# Mutating a minibinder against a Flavobacteriaceae monooxygenase

The target, an antibiotic biosynthesis monooxygenase from Flavobacteriaceae: MIQRIWHGYTAPENAEAYETLLKEDIMPGIANKQIPGYLGMQILRRVSEENQGEIEFITIMNFSKLEDIKGFVGKNYAMANLPEKAVKLMKRYDTQSQHYDIRDQQEY

The starting binder, 94 residues long: HLLPGNFSPEALQMIENPEAQADRIREYVEQGEVEEVLSLLEQLEEVSEDLYAFFRKFLAYAVAKVYGVADPDSADFNANELVDELEEAAEAAQ

Predicted starting complex, target first:
């Protein structure tokens, strides 16, 4: 199982709008495409008690195999794929996503 | 950041001020100059993968809007696939 991981950073005033966009539009919109080998998404927001001038978000997409990711975003699969309305909320963001093979997972 | 000596004036502007030049991508597309943008992207790829990826996205947004072929605000918008198709068409036109 391969994870596709991406980092984006909003100004604090855009964080709630971006989180809502992810939960209510992007995540269900991607699920509705029924992409072969797509297994789901986790949306992370960095826990911080400090005003840092930016709020970090991570998306973790799970796919059965790397070939399914190439089917989703094409041959240049490392390039980040964002809708324009998401880019408009970003202060900065990764232009590329990282891909990881899950080697182990345990629950306690 | 030092400027490379082999770049067109347009590519130099994209290197120096990428966010201001992102808005101009739509102007190129409206004028039918998609192949000119693709040529600029090739120059940028030699300098920075990040600049290449940045402007590739804005080309896809502009083409989607100007030609009405996709909704760039859609969660399922595939910018990479759209640009791959444009590159293939430009190669076939030679």
């Amino acid at each position: 199982m391969i994870q596709r991981i991406w980092h984006g950073y909003t100004a604090p005033e855009n964080a709630e709008a971006y989180e809502t966009l992810l939960k209510e539009d992007i995540m269900p919109g991607i699920a509705n495409k029924q992409i072969p080998g797509y297994l789901g998404m986790q949306i992370l927001r960095r826990v911080s008690e400090e005003n840092q001038g930016e709020i970090e978000f991570i998306t973790i997409m799970n796919f059965s195999k790397l070939e399914d990711i190439k089917g989703f975003v094409g041959k240049n699969y490392a390039m980040a794929n964002l809708p324009e309305k998401a880019v408009k909320l970003m202060k900065r963001y990764d232009t590329q996503s990282q891909h990881y093979d899950i080697r182990d997972q345990q629950e306690y | 950041h030092l400027l490379p000596g082999n770049f067109s004036p347009e590519a130099l502007q994209m290197i120096e001020n990428p966010e201001a030049q992102a808005d101009r991508i739509r102007e190129y597309v409206e004028q039918g100059e998609v192949e000119e943008v693709l040529s600029l992207l090739e120059q940028l790829e030699e300098v920075s993968e990040d600049l290449y990826a940045f402007f590739r996205k804005f080309l896809a947004y502009a083409v989607a809007k100007v030609y009405g072929v996709a909704d760039p605000d859609s969660a399922d918008f595939n910018a990479n696939e759209l640009v791959d198709e444009l590159e293939e068409a430009a190669e076939a036109a030679q």

The site spans the target's Asp25 to Lys33 helix, the mostly looped stretch from Phe72 to Val87, and Tyr93 to Gln96. All structures and binding effects here come from computation, not experiment.

The starting binder had no reliable pose. Each mutant was compared with its parent, the best design so far. Mutated residues are always the binder's.

## Ala53 to Phe and Asp76 to Glu

This mutant's predicted affinity was far higher than the parent's, and a clear pose emerged. Phe53, in helix 4, packed against the target's Met79 and Gln96. Loop residue Glu76 lay against the target's Lys33, with a backbone hydrogen bond. Both longer side chains may have helped, but neither was tested alone. This became the parent.

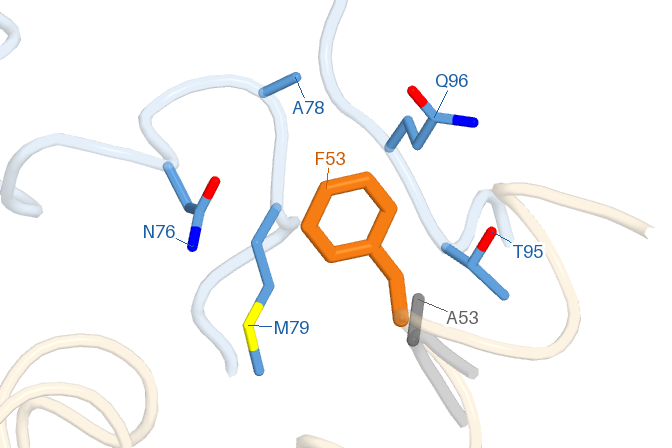
Ala53 to Phe near the target's Met79 and Gln96, with the old side chain gray, the new one orange and target residues blue. The close-ups each come from a single predicted structure, whose polar contacts are dashed; the text counts only contacts that most of the models share.

## Lys57 to Gly and Ala79 to Tyr

This pair was predicted to lose much affinity, and the pose became uncertain. Lys57 had packed against the target's Met79, Val87 and Tyr93, hydrogen-bonding to the last, while Ala79 in helix 5 made a backbone hydrogen bond to the target's Asn81. Glycine removes packing and tyrosine adds bulk, so either could be responsible.

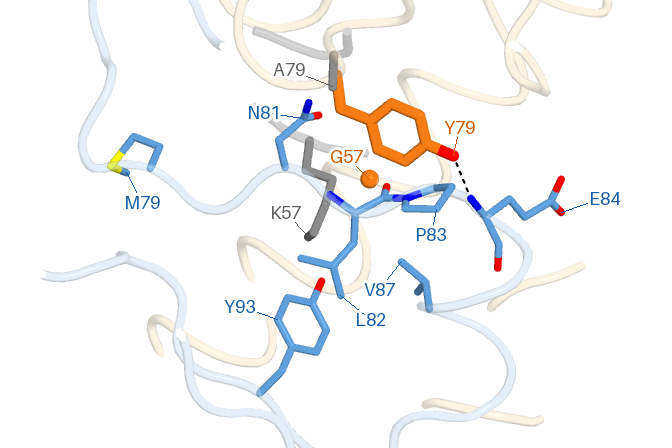
Lys57 to Gly and Ala79 to Tyr near the target's Met79, Asn81, Val87 and Tyr93.

## Tyr61 to Trp

Here's what tryptophan did in the model: it lowered affinity. It still touched the target's Glu84 and Val87, but lost tyrosine's packing on Pro83 and hydrogen bond to the Leu82 backbone, probably a job for the hydroxyl. The binder's Lys57 also lost contact with Val87.

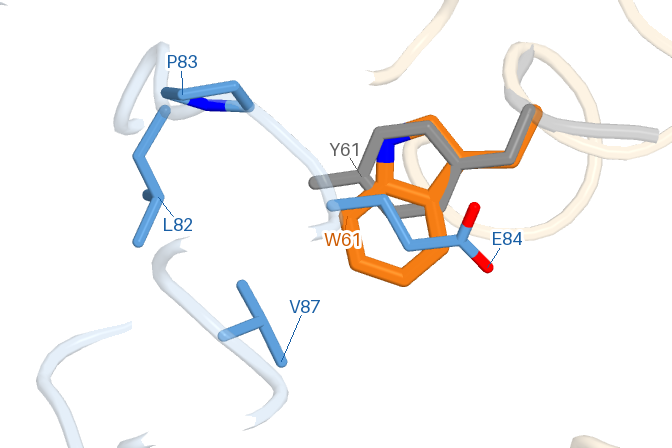
Tyr61 to Trp beside the target's Leu82, Pro83, Glu84 and Val87.

## Tyr52 to Lys and Glu76 to Gln

Set against the parent, this mutant's computed binding was far inferior, with no dependable pose. Tyr52 had only grazed the target's Asn76, while Glu76 had met its Lys33. Removing negative charge beside a lysine may have hurt, but Lys52 could also be responsible.

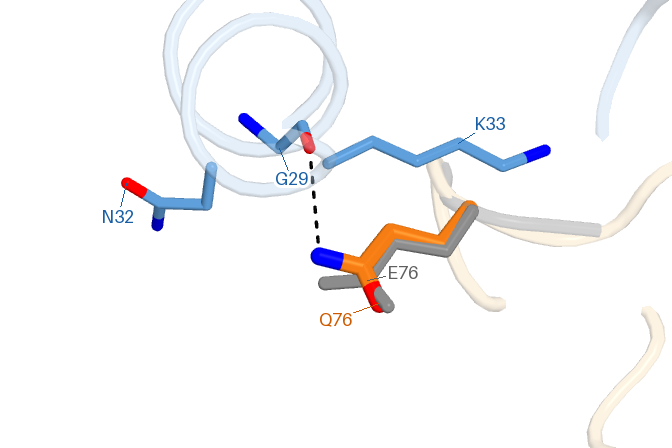
Glu76 to Gln near the target's Gly29, Asn32 and Lys33.

## Pro72 to Val and Asn80 to Phe

This mutant was a far weaker predicted binder and could not be placed reliably. Pro72 had shared a backbone hydrogen bond with the target's Glu84. Asn80, in helix 5, had hydrogen-bonded to the backbone of the target's Val73 and Asn76, which a phenyl ring cannot do. This pair alone could not separate the effects.

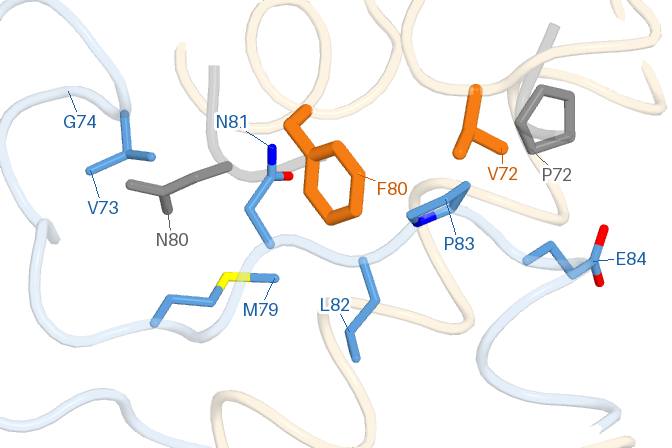
Pro72 to Val and Asn80 to Phe, overlaid on the parent's pose near the target's Val73 and Glu84.

## Asp50 to Tyr

By the model's reckoning, this mutant bound far more weakly and had no clear pose. Asp50, in helix 4, had hydrogen-bonded to the target's Thr95 and Gln96. A long aromatic side chain probably could not replace that compact acceptor.

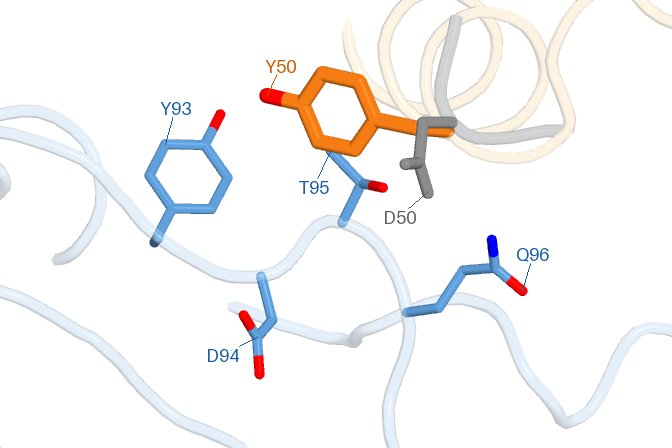
Asp50 to Tyr, overlaid on the parent's pose near the target's Thr95 and Gln96.

## Asn80 to Arg

Predicted affinity fell far below the parent's, and the pose was again uncertain. Arginine can donate hydrogen bonds but, like phenylalanine, is much larger than asparagine. Reaching the backbone of the target's Val73 and Asn76 seemed to call for a short amide.

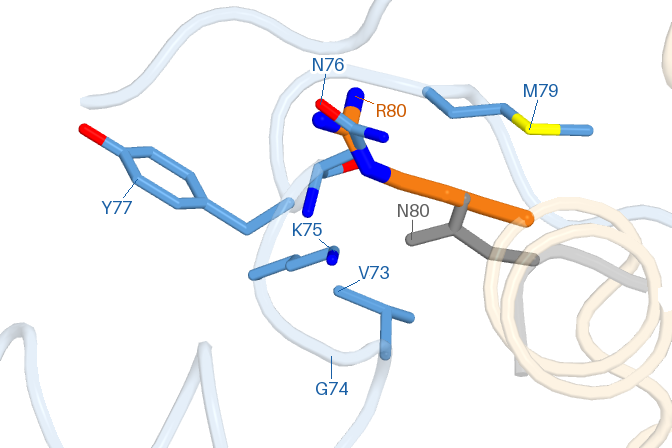
Asn80 to Arg, overlaid on the parent's pose near the target's Val73, Asn76 and Met79.

## Asn78 to Met

This mutant was expected to lose much of its affinity, and it lacked a settled pose. Loop residue Asn78 had hydrogen-bonded to the target's Phe72 backbone and packed against Val73. Methionine offers packing but no side-chain donor.

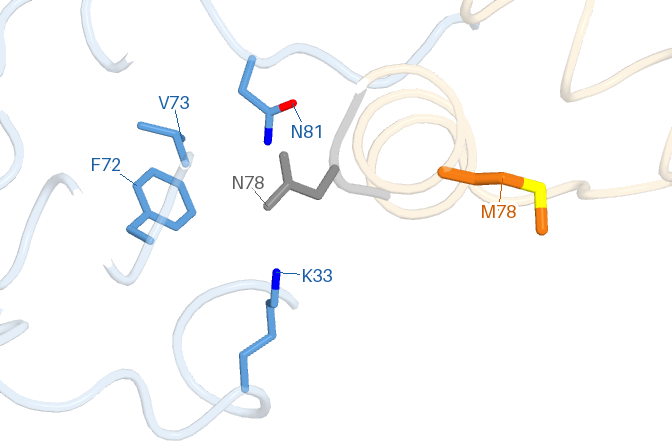
Asn78 to Met, overlaid on the parent's pose near the target's Phe72 and Val73.

## Asn78 to Asp

Aspartate sharply lowered modelled affinity and left no trustworthy pose. It matches asparagine's shape but swaps the amide's donor for a charged oxygen. With methionine's result, this suggested that donating a hydrogen bond to the target's Phe72 backbone mattered.

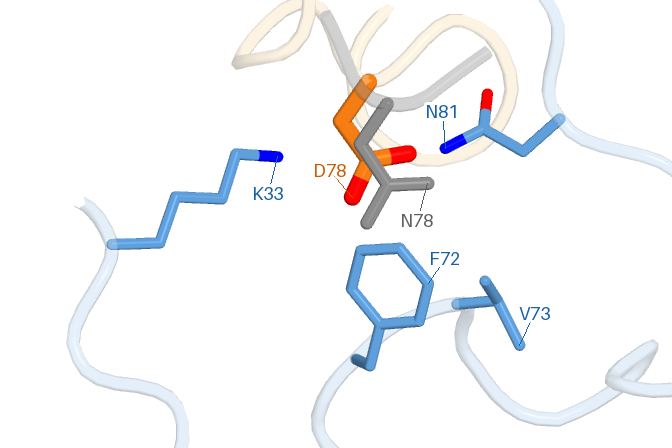
Asn78 to Asp near the target's Phe72 and Val73.

## Asp73 to Glu

Computed binding proved far inferior to the parent's, and the pose became unclear. Loop residue Asp73 had packed against the target's Lys85 and hydrogen-bonded to its backbone, despite the like charge of Glu84 nearby. Glutamate's extra carbon may have displaced that bond.

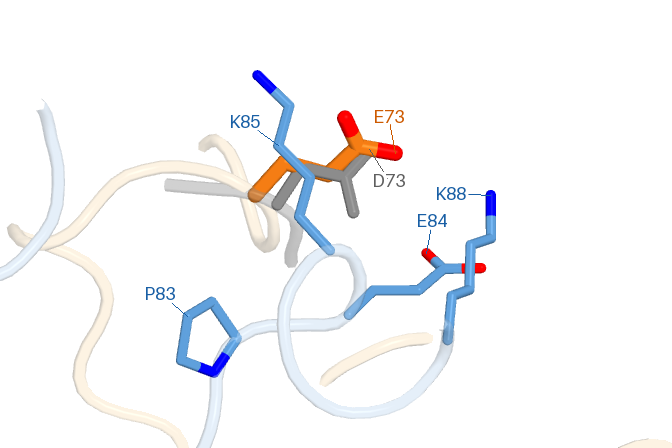
Asp73 to Glu near the target's Glu84 and Lys85.

## Lys65 to Glu

Compared with the parent, this was a weaker predicted binder. Lys65, in helix 4, had formed a salt bridge with the target's Glu84. Glutamate put two negative charges together, presumably turning attraction into repulsion.

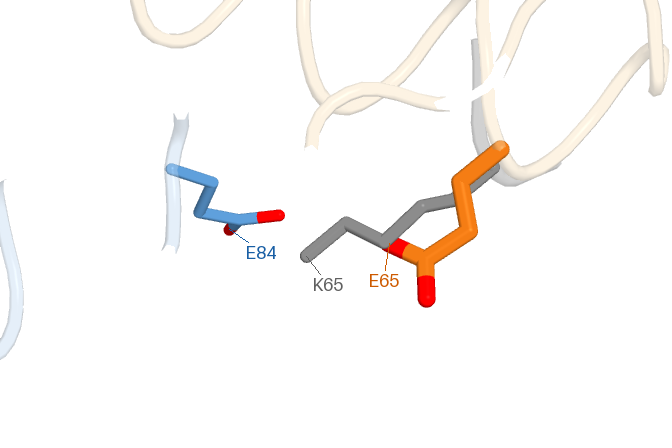
Lys65 to Glu beside the target's Glu84.

## Lys57 to Met

The model judged this mutant a stronger binder. Methionine gave up the hydrogen bond to the target's Tyr93, but kept packing against Met79, Val87 and Tyr93 and added Leu82. That hydrophobic patch likely preferred an uncharged chain. The binder's Glu49 also gained packing on the target's Gln96. This became the parent.

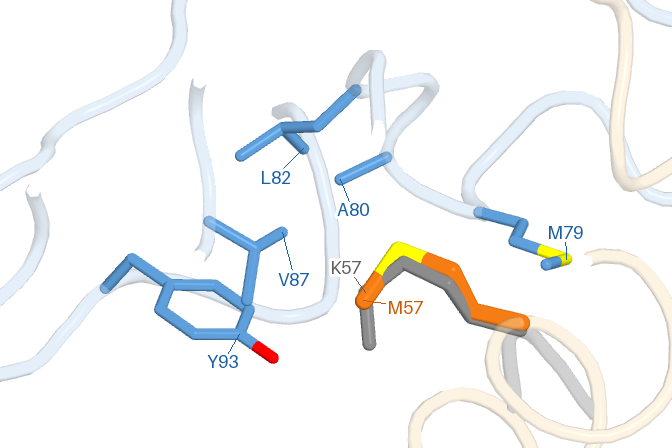
Lys57 to Met among the target's Met79, Leu82, Val87 and Tyr93.

## Lys65 to Arg

Predicted affinity was about the same as the parent's. Arginine kept the salt bridge to the target's Glu84, though it also approached the positively charged Lys88. Either cation seemed to serve, and lysine stayed.

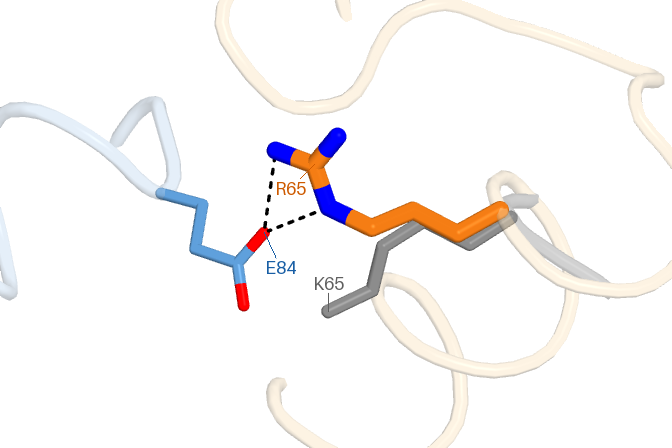
Lys65 to Arg beside the target's Glu84.

## Pro72 to Val

This mutant was expected to roughly keep the parent's affinity. Valine preserved the backbone hydrogen bond with the target's Glu84 and added packing there, while the binder's Tyr61 lost contact with Val87. Although the parent had since changed, this pointed to Phe80 as the earlier pair's problem. Proline stayed.

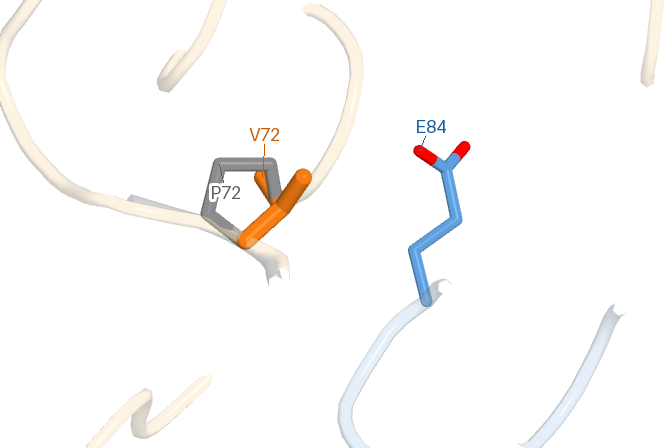
Pro72 to Val beside the target's Glu84.

## Glu49 to Gln

Glutamine raised the computed affinity. Glu49, in helix 4, had packed against the target's Gln96, whereas Gln49 only brushed it, so the contacts did not explain the gain. This became the parent.

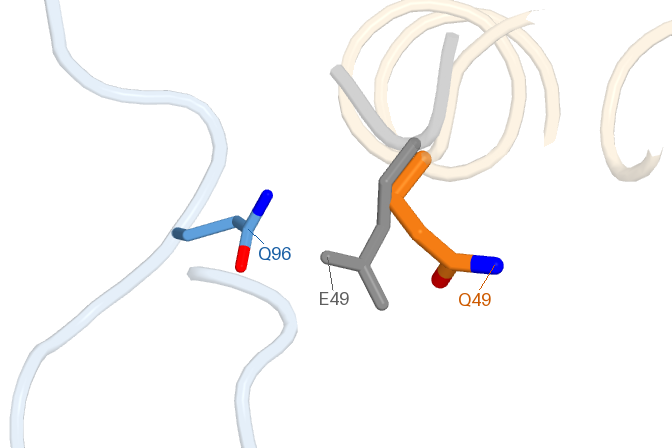
Glu49 to Gln near the target's Gln96.

## Met57 to Leu and Asn78 to Leu

Against the parent, predicted binding was far poorer, with no reliable pose. Met57 had packed against the target's Leu82, Val87 and Tyr93, and Asn78 had bonded to its Phe72 backbone. Losing that amide again could explain the result, leaving Leu57's own effect unknown.

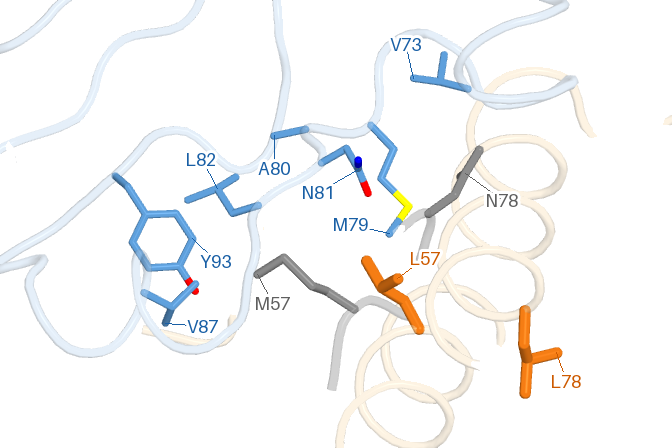
Met57 to Leu and Asn78 to Leu, overlaid on the parent's pose near the target's Val73, Leu82, Val87 and Tyr93.

## Gln49 to Asn

This mutant was a weaker modelled binder than its parent. Both amides made only glancing contact with the target's Gln96, but the binder's Phe53 lost its packing on the target's Ala78, hinting at an indirect effect.

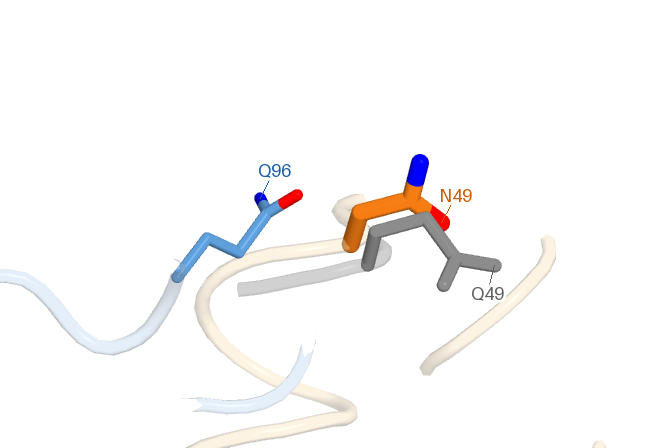
Gln49 to Asn near the target's Gln96.

## What this target wants

The best design carried Glu49 to Gln, Ala53 to Phe, Lys57 to Met and Asp76 to Glu. It had a well-defined pose and was predicted to bind far better than the starting binder.

Its sequence: HLLPGNFSPEALQMIENPEAQADRIREYVEQGEVEEVLSLLEQLEEVSQDLYFFFRMFLAYAVAKVYGVADPDSAEFNANELVDELEEAAEAAQ

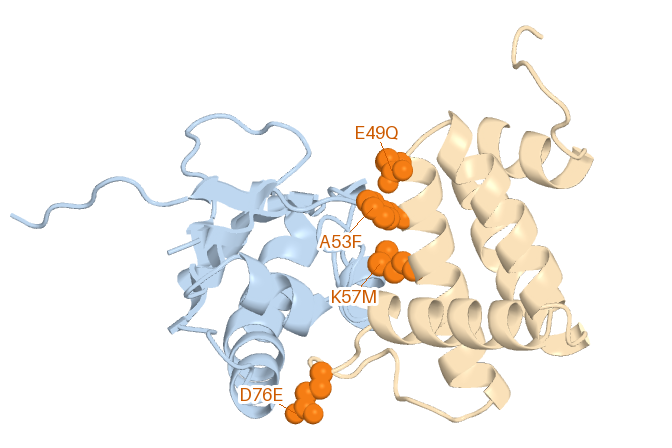
The final complex, with the target pale blue, the binder pale orange and side chains that differ from the start as orange spheres.

Along the binder's helix 4, the predictions favored methionine at 57 for the target's Leu82, Val87 and Tyr93, tyrosine at 61 for the Leu82 backbone, and a positive charge at 65 for Glu84. Glutamine did best at 49, for unclear reasons. Phe53, against the target's Met79, and the loop's Glu76, against Lys33, were favored as a pair.

The predictions also favored keeping four short polar binder residues: Asp50 for the target's Thr95 and Gln96, and Asp73, Asn78 and Asn80 for its backbone. Position 72, which bonded through its own backbone, accepted proline or valine. The changes to avoid, in these models, were enlarging those four polar residues, removing Asn78's donor, putting tryptophan at 61 and placing an acid at 65.